How can a small helical protein grip a surface where exposed hydrophobic side chains sit among charged groups and loop backbone? It must cover the greasy parts without leaving polar neighbours stranded. The target here is the antitoxin SocA-like Panacea domain-containing protein from Alphaproteobacteria. All structures and binding effects below come from computation, not measurement.

Target sequence: MTASASESVFDVAEWFLDTALNDGEYLQPMKMQYLMFLAQGYYAALTKGQRLIPSVFIATARGPVEPNSYKIYASARPLISRTPFNRTVSAFLQTVWRKYGSYSADYLGRLIAAHAPYAEAFAQGENTEISLALMTEFYTQGKNTPATPNAASFTATHVMRSQSGKTVAVKKWIPSVKKKA

Starting binder, 93 residues: DDDDDENSEEELIKLLKEISKYLKKIAEAKKNGEDAETIMKYEFKVEFAVRKFKKRAGKNKSLIKFAKYYLRILFKKFKIDEQFLQLALRVLD

Folding the sequences together gives this model.
Amino acid sequence: MTASASESVFDVAEWFLDTALNDGEYLQPMKMQYLMFLAQGYYAALTKGQRLIPSVFIATARGPVEPNSYKIYASARPLISRTPFNRTVSAFLQTVWRKYGSYSADYLGRLIAAHAPYAEAFAQGENTEISLALMTEFYTQGKNTPATPNAASFTATHVMRSQSGKTVAVKKWIPSVKKKA
Amino acid sequence: DDDDDENSEEELIKLLKEISKYLKKIAEAKKNGEDAETIMKYEFKVEFAVRKFKKRAGKNKSLIKFAKYYLRILFKKFKIDEQFLQLALRVLD
């Protein structure tokens, strides 16, 4: 069982759709995926390995994709009800939107293509799962972290609640390295 | 000089016209075999206009009831799928 801050990827996807709609923006399907991937990575960094989204991203030629949500939103606007987030998760998602929401899908795709978690997974083969552990390590580096005024507060609060309710287990993905030059 | 009620009604009528415009564009795009992204952009325009209508109508139950009736008529006229109708109606809830 995987503990996560949201019950469904669709709660996070609908949050970004609502937020973009309120700003008068058509949210492109791949931009949604890029924003959710960045949210997953920075959330893991802030919480020392906790999931925001109870799913995985795979490395595709177009960038990271969460397959369940992409399958649906790539060609339709589904009728899905969103479960509201608590204040902590909502504030975190607002921070992600403030930092990245104004960028184009194309810019975000190029940005993420240079990030080690995606790049290393894609190098292993198309549709390789992007390691949450590598996302945690990479996005902890600070320079790419969303402007969050109290990252220690987010980390301490979330970790304590998770530990009191559930043991968090994060399995590192370790790529096979037996390759010729 | 301008009545607030008249300006409010004018904007609400403008939003209803915008909804009708993009519902027609959805119907035309489907008939012409245009791609899903084009249709989704028009659906976004409809949802955005319905959301603005809801915001401006506020708690006025008569306006909301009329808007729901208007949507049902237009969706039927343009043969827009039931799932999108229910999504648009939910915005008015």
């Amino acid at each position: 069982m995987t503990a996560s801050a949201s019950e469904s990827v669709f709660d996070v996807a609908e949050w970004f759709l609502d937020t973009a709609l309120n700003d008068g923006e058509y949210l492109q399907p791949m931009k949604m995926q890029y924003l959710m991937f960045l949210a997953q990575g920075y959330y893991a960094a802030l919480t020392k390995g906790q999931r925001l989204i109870p799913s995985v991203f795979i490395a595709t030629a177009r960038g990271p994709v969460e397959p369940n949500s992409y399958k649906i939103y790539a060609s339709a606007r589904p009728l899905i009800s969103r479960t509201p987030f608590n204040r902590t998760v909502s504030a975190f998602l607002q921070t992600v939107w403030r930092k990245y929401g104004s960028y184009s899908a194309d810019y975000l795709g190029r940005l993420i293509a240079a990030h080690a978690p995606y790049a290393e997974a894609f190098a292993q083969g198309e549709n390789t799962e992007i390691s949450l552990a590598l996302m945690t390590e990479f996005y902890t580096q600070g320079k790419n972290t969303p402007a969050t005024p109290n990252a220690a507060s987010f980390t301490a609060t979330h970790v304590m609640r998770s530990q009191s309710g559930k043991t968090v287990a994060v399995k590192k993905w370790i790529p096979s390295v037996k390759k010729k030059a | 000089d301008d009545d607030d009620d008249e300006n409010s009604e004018e904007e609400l009528i403008k939003l209803l016209k915008e909804i009708s415009k993009y519902l027609k564009k959805i119907a035309e795009a489907k008939k012409n075999g245009e791609d899903a992204e084009t249709i989704m952009k028009y659906e976004f325009k409809v949802e955005f206009a319905v959301r603005k209508f809801k915001k401006r109508a506020g708690k006025n139950k008569s306006l909301i009831k009329f808007a729901k009736y208007y949507l049902r008529i237009l969706f039927k006229k343009f043969k827009i799928d039931e799932q999108f109708l229910q999504l648009a109606l939910r915005v008015l809830d």

The binder meets the target through its second and fourth helices. Edits always refer to the binder, and each mutant is compared with the working design, the best so far.

## Mutant 1

What is the predicted net effect on binding of p.Glu37Gln + p.Met40Asp + p.Phe44Val + p.Arg90Glu?

Result: A large loss, with no reliable binding mode. In the working design, the binder's Phe44 lies across target Leu21, Gly24, Glu25 and Tyr26, and its Glu37 and Met40 also touch Tyr26. Valine and aspartate probably cover this patch poorly, though no single edit can be blamed.

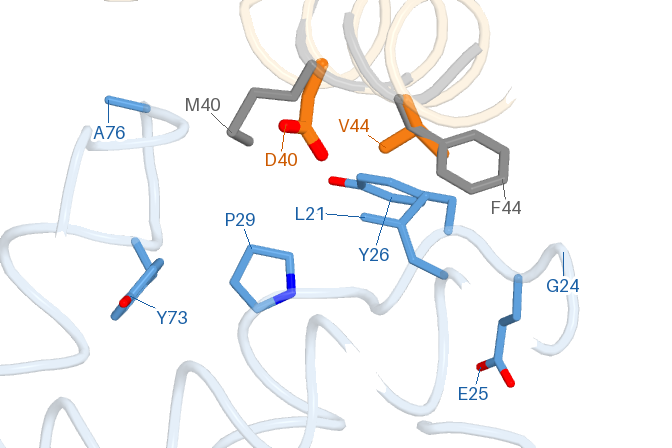
Overlay of p.Met40Asp + p.Phe44Val on the working pose near Leu21 and Tyr26, with old side chains gray, new ones orange and target residues blue. Here and below, any dashes link polar atoms that lie close in one sampled model; the text follows the consensus of the predictions, so the two can differ.

## Mutant 2

What does p.Glu37Asp + p.Phe44His + p.Gln86Asn + p.Leu87Glu do to the modelled strength of the complex?

Result: It weakens it greatly, leaving placement uncertain. Histidine offers a smaller, more polar ring than Phe44. In helix 4, Leu87 rests against target Arg77 and Leu79; glutamate might suit the arginine but is a poor partner for the leucine.

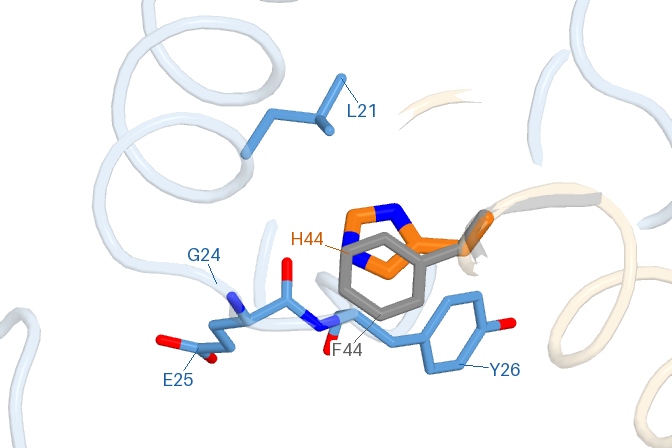
Overlay of p.Phe44His near target Leu21 and Tyr26.

## Mutant 3

Is p.Lys41Ser + p.Phe44Met + p.Phe48Tyr + p.Leu87Glu tolerated without loss of predicted affinity?

Result: No, much is lost, and no dependable complex emerges. Serine lacks the reach that lets Lys41 lean on target Tyr26, and Tyr48 adds a hydroxyl to a ring that meets target Leu21 and Gly24. Met44 stays hydrophobic but gives up a flat face, which may matter against loop backbone.

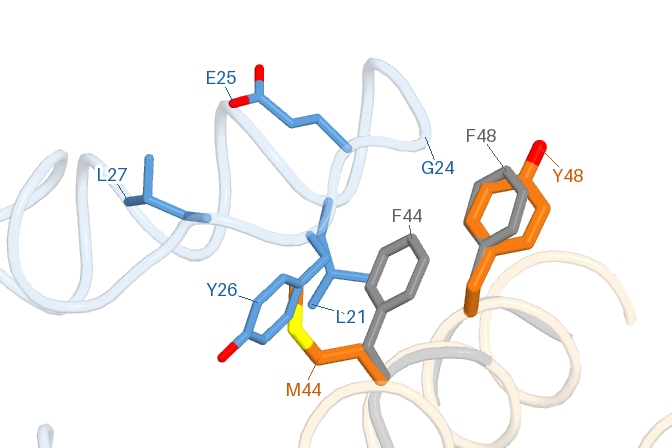
Overlay of p.Phe44Met + p.Phe48Tyr near target Leu21, Gly24 and Tyr26.

## Mutant 4

Is predicted binding gained or reduced with p.Met40Leu + p.Phe44Tyr + p.Glu47Tyr + p.Arg90Phe?

Result: Sharply reduced, with no settled docking. The binder's Glu47 forms a salt bridge with target Arg77, and its Arg90 hydrogen-bonds to target Ser81 and the Ile80 backbone. Tyr47 cannot form that bridge, nor Phe90 those bonds, which plausibly adds to any cost at positions 40 and 44.

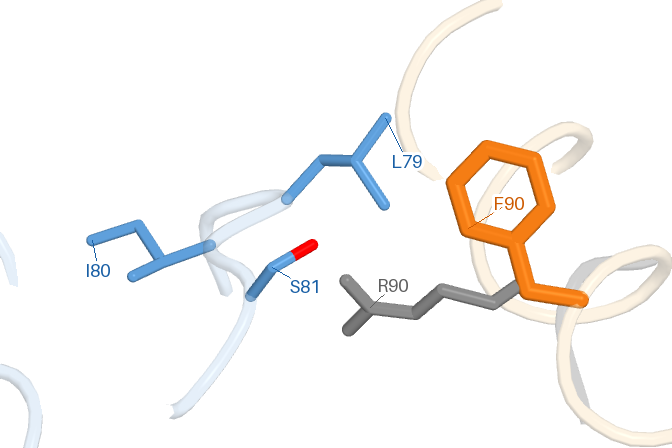
Overlay of p.Arg90Phe near target Leu79, Ile80 and Ser81.

## Mutant 5

Does p.Phe44Pro + p.Glu47Met show enhanced predicted affinity over the working design?

Result: No, it is greatly diminished, and the fit is unresolved. Proline removes the ring and probably distorts helix 2. Met47 could still touch target Leu21 but has no charge to pair with target Arg77.

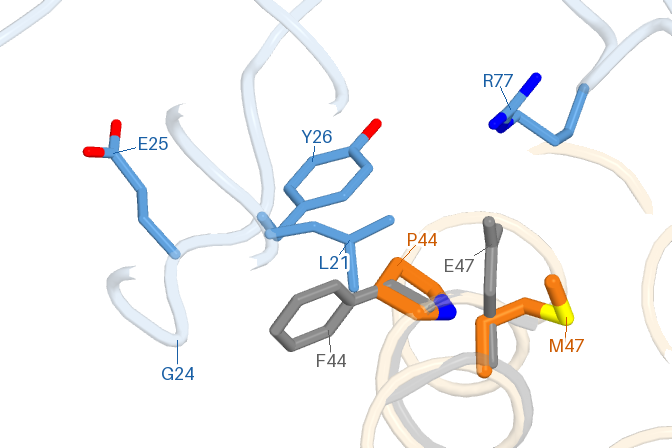
Overlay of p.Phe44Pro + p.Glu47Met near target Leu21, Tyr26 and Arg77.

## Mutant 6

What net effect on binding is expected from p.Phe44Trp + p.Leu87Thr + p.Arg90Leu?

Result: A large loss, without a trustworthy arrangement. Tryptophan may be too broad for the space Phe44 fills. Thr87 offers target Leu79 less hydrophobic surface, and Leu90 cannot supply arginine's hydrogen bonds.

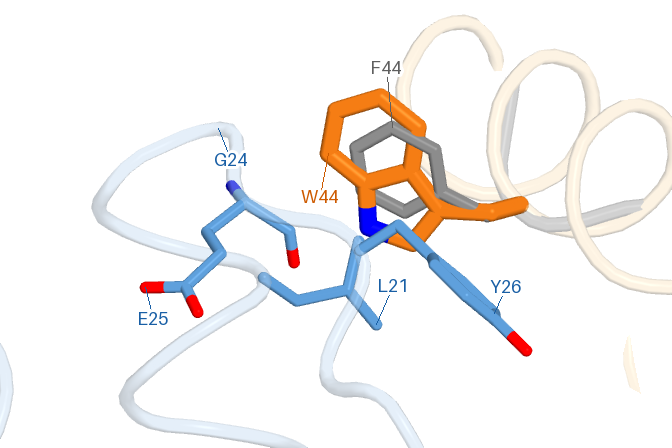
Overlay of p.Phe44Trp near target Leu21 and Tyr26.

## Mutant 7

What does p.Glu37Asp + p.Met40Asn + p.Phe48Leu + p.Leu87Ile do to the modelled strength of the complex?

Result: It strengthens it, and this becomes the working design. Asp37 hydrogen-bonds to target Tyr26, where Glu37 only rested against it. Asn40 keeps Tyr26 but releases target Ala74, Ser75 and Ala76, while Leu48 keeps Gly24 and releases Leu21. Ile87 retains its predecessor's partners.

Elsewhere, the binder's Gln86 settles onto target Leu79, and its Glu47 comes near the like charge of target Asp18. The new hydrogen bond may help, but the edits share the credit.

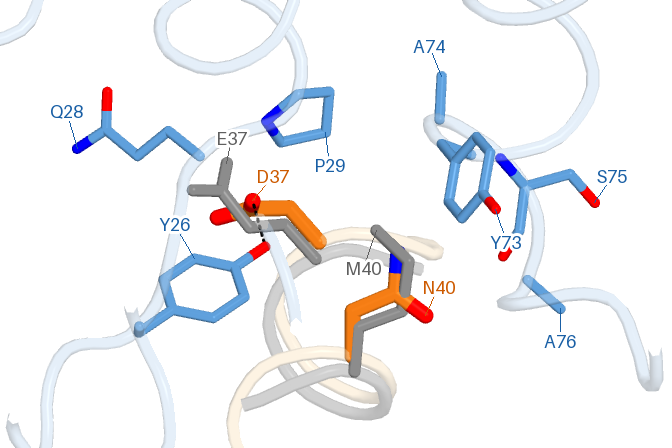
Close-up of p.Met40Asn + p.Glu37Asp near target Tyr26, Ala74, Ser75 and Ala76.

## Mutant 8

Is p.Phe44Ile + p.Arg51Asn tolerated without loss of predicted affinity?

Result: No, the loss is large and the binding mode unclear. Branched isoleucine probably cannot lie along the target loop as Phe44 does. Arg51 pairs with target Asp18, touches Leu21 and hydrogen-bonds to Asn22; asparagine may be too short to keep the last two contacts.

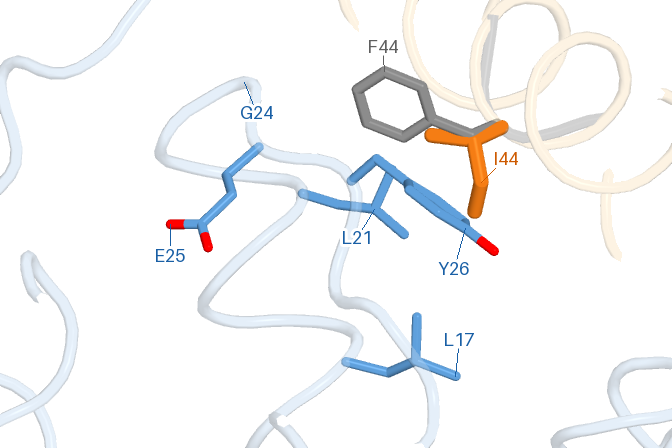
Overlay of p.Phe44Ile near target Leu21 and Tyr26.

## Mutant 9

Is predicted binding gained or reduced with p.Phe44Tyr + p.Gln86Glu + p.Arg90Gln?

Result: Heavily reduced, with no convincing placement. Tyr44 adds only a hydroxyl, which may lack room or a partner. Glu86 puts charge beside target Leu79, and Gln90 may fall short of the target's Ile80 backbone.

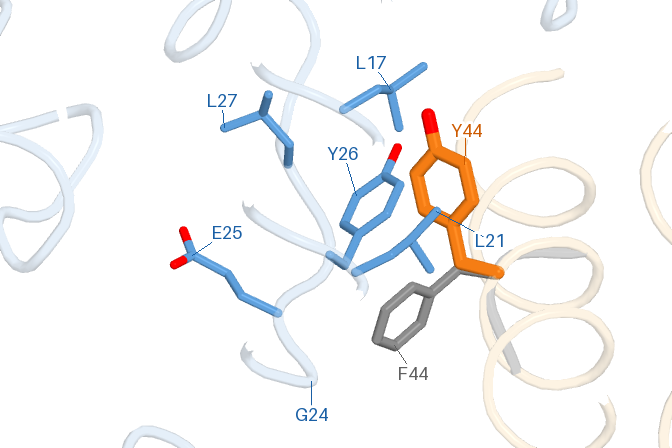
Overlay of p.Phe44Tyr near target Leu21 and Tyr26.

## Mutant 10

Does p.Phe44Trp + p.Arg90Glu show enhanced predicted affinity over the working design?

Result: No, it is far lower, and docking is uncertain. Glu90 would remove the like-charge pairing with target Arg77, but cannot donate a hydrogen bond to the Ile80 backbone. That loss, the bulkier ring at 44, or both could be responsible.

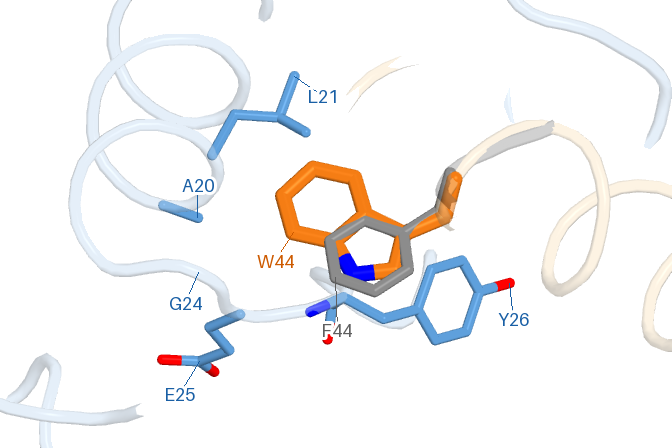
Overlay of p.Phe44Trp near target Leu21, Gly24 and Tyr26.

## Mutant 11

What is the predicted net effect on binding of p.Lys41Glu + p.Phe44His + p.Gln83Met?

Result: A large loss, with no firm model of the complex. The binder's Gln83 hydrogen-bonds to the target's Arg77 backbone while resting on Pro78 and Leu79. Methionine could mimic the packing but hardly the bond. The other edits disturb two residues that touch target Tyr26.

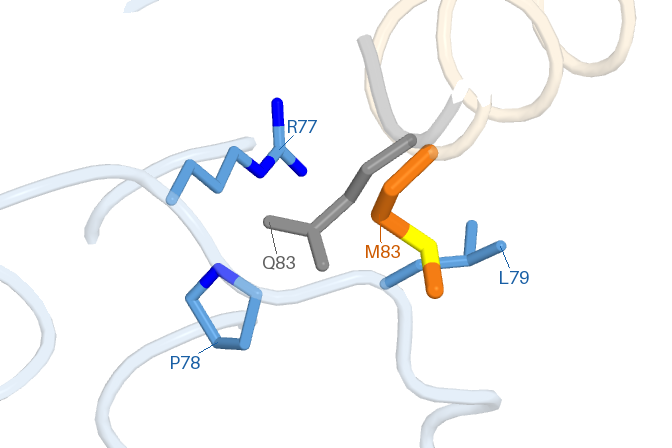
Overlay of p.Gln83Met near target Arg77, Pro78 and Leu79.

## Mutant 12

What does p.Ala36Asp + p.Asn40Ser + p.Leu48Phe + p.Gln83Met do to the modelled strength of the complex?

Result: It weakens it severely, leaving no credible fit even though Phe44 is intact. Asp36 puts charge where alanine sits against target Ser75, Ser40 may not reach target Tyr26, and Met83 again forfeits the backbone bond. Phe48 merely restores the starting residue, making it a less likely cause.

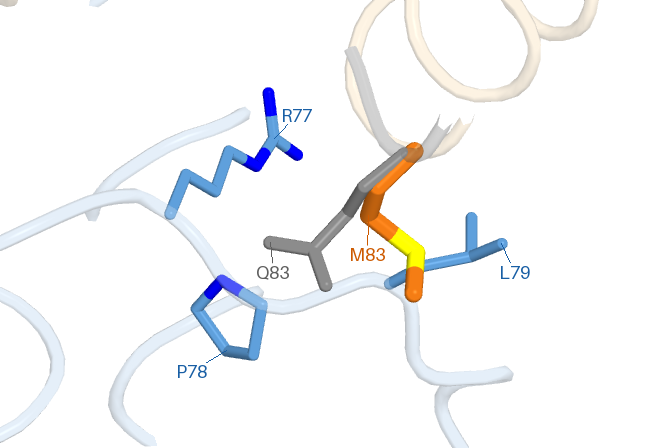
Overlay of p.Gln83Met beside target Arg77, Pro78 and Leu79.

## Mutant 13

Is p.Asn40Phe + p.Arg90Met tolerated without loss of predicted affinity?

Result: No, it drops steeply, and the binder's position is undefined. Position 40 has accepted flexible methionine and small asparagine, but a rigid ring may crowd target Tyr26. Met90 is long, yet lacks arginine's donors for the target's Ile80 backbone.

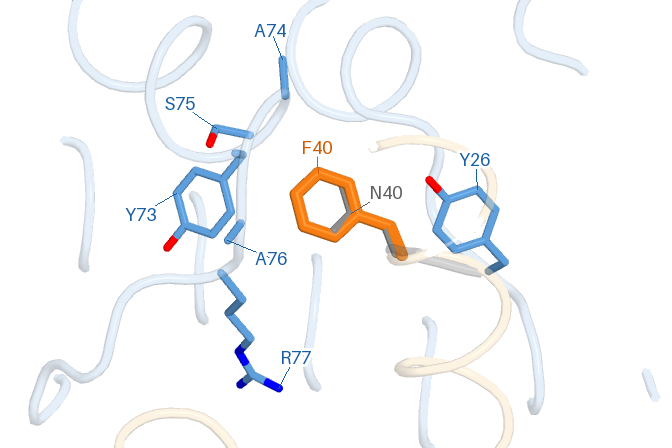
Overlay of p.Asn40Phe near target Tyr26, Ser75 and Ala76.

## Mutant 14

Is predicted binding gained or reduced with p.Lys41Arg + p.Asp93Asn?

Result: Gained, and both edits enter the working design. Arg41 lies against target Tyr26 as lysine did, and its flat guanidinium group may suit the ring better. The binder's terminal residue 93 has no lasting target contact before or after. The contacts alone do not explain the gain.

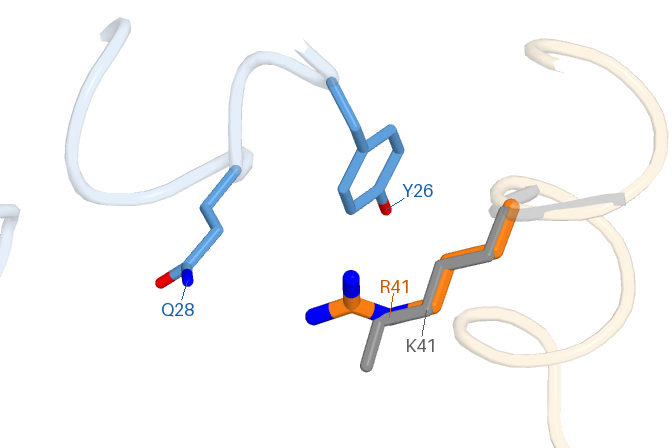
Close-up of p.Lys41Arg near target Tyr26 and Gln28.

## Mutant 15

Does p.Phe44Asn + p.Arg51Lys + p.Arg90His show enhanced predicted affinity over the working design?

Result: No, it is much diminished, with no reliable binding mode. Asn44 gives up the hydrophobic cover for target Leu21. Lys51 keeps its charge but changes the hydrogen-bonding geometry near target Asn22. Arg90 by now also forms a salt bridge with target Glu14, which shorter, mostly neutral histidine is unlikely to keep.

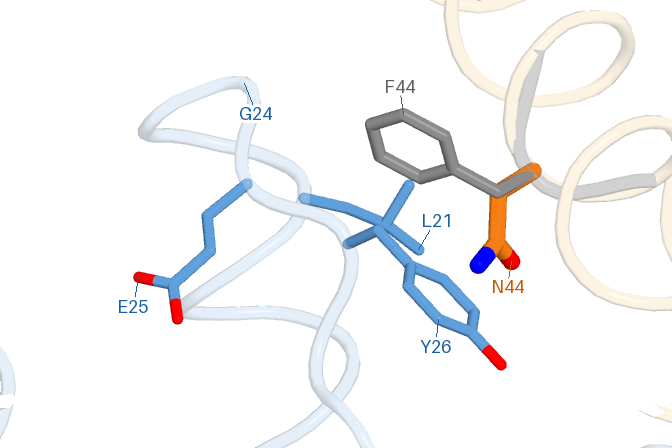
Overlay of p.Phe44Asn near target Leu21 and Tyr26.

## Mutant 16

What net effect on binding is expected when the working design receives p.Asp37Glu + p.Glu43Lys + p.Arg51Gln?

Result: A gain, and the edits are kept. The restored Glu37 both hydrogen-bonds to and leans on target Tyr26. Lys43 only grazes target Ala76, where Glu43 had no lasting contact. Gln51 retains target Leu21 and Asn22, shedding both the Asp18 salt bridge and the like-charge pairing with Arg77.

The binder's Asn40 also gains a hydrogen bond to the target's Ser75 backbone, while its Leu48 leaves target Gly24. Reduced repulsion and the new bonding may outweigh the lost bridge, but no edit is isolated.

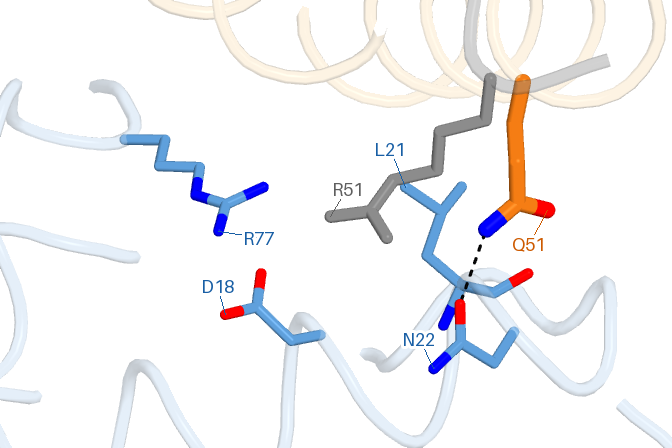
Close-up of p.Arg51Gln near target Asp18, Leu21, Asn22 and Arg77.

## What the target wants

Mutant 16 is the best design overall, with a confidently modelled interface and predicted binding far better than the start's. It carries p.Met40Asn + p.Lys41Arg + p.Glu43Lys + p.Phe48Leu + p.Arg51Gln + p.Leu87Ile + p.Asp93Asn.

Final sequence: DDDDDENSEEELIKLLKEISKYLKKIAEAKKNGEDAETINRYKFKVELAVQKFKKRAGKNKSLIKFAKYYLRILFKKFKIDEQFLQIALRVLN

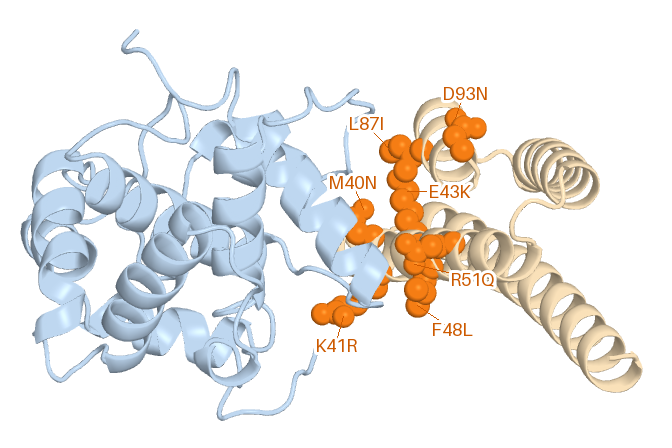
The final complex, with the target pale blue, the binder pale orange and side chains that differ from the start as orange spheres.

In helix 2, the predictions favor phenylalanine at 44, spanning target Leu21 and the Gly24–Tyr26 loop. Target Tyr26 suits an acidic hydrogen-bond acceptor at 37 and arginine at 41, while target Ser75 takes alanine at 36 and asparagine at 40. Around target Leu21, they favor leucine at 48, glutamate at 47 to pair with Arg77, and glutamine at 51 to bond with Asn22.

In helix 4, they favor glutamine at 83 for the target's Arg77 backbone, Gln86 and an aliphatic residue at 87 against target Leu79, and arginine at 90 for target Glu14 and the Ile80 backbone.

Avoid replacing the binder's Phe44 or Arg90, removing the polar groups of Glu47 or Gln83, or putting negative charge against target Leu79. Every such mutant fares far worse in the predictions, although each carries other edits too, so these rules remain inferences.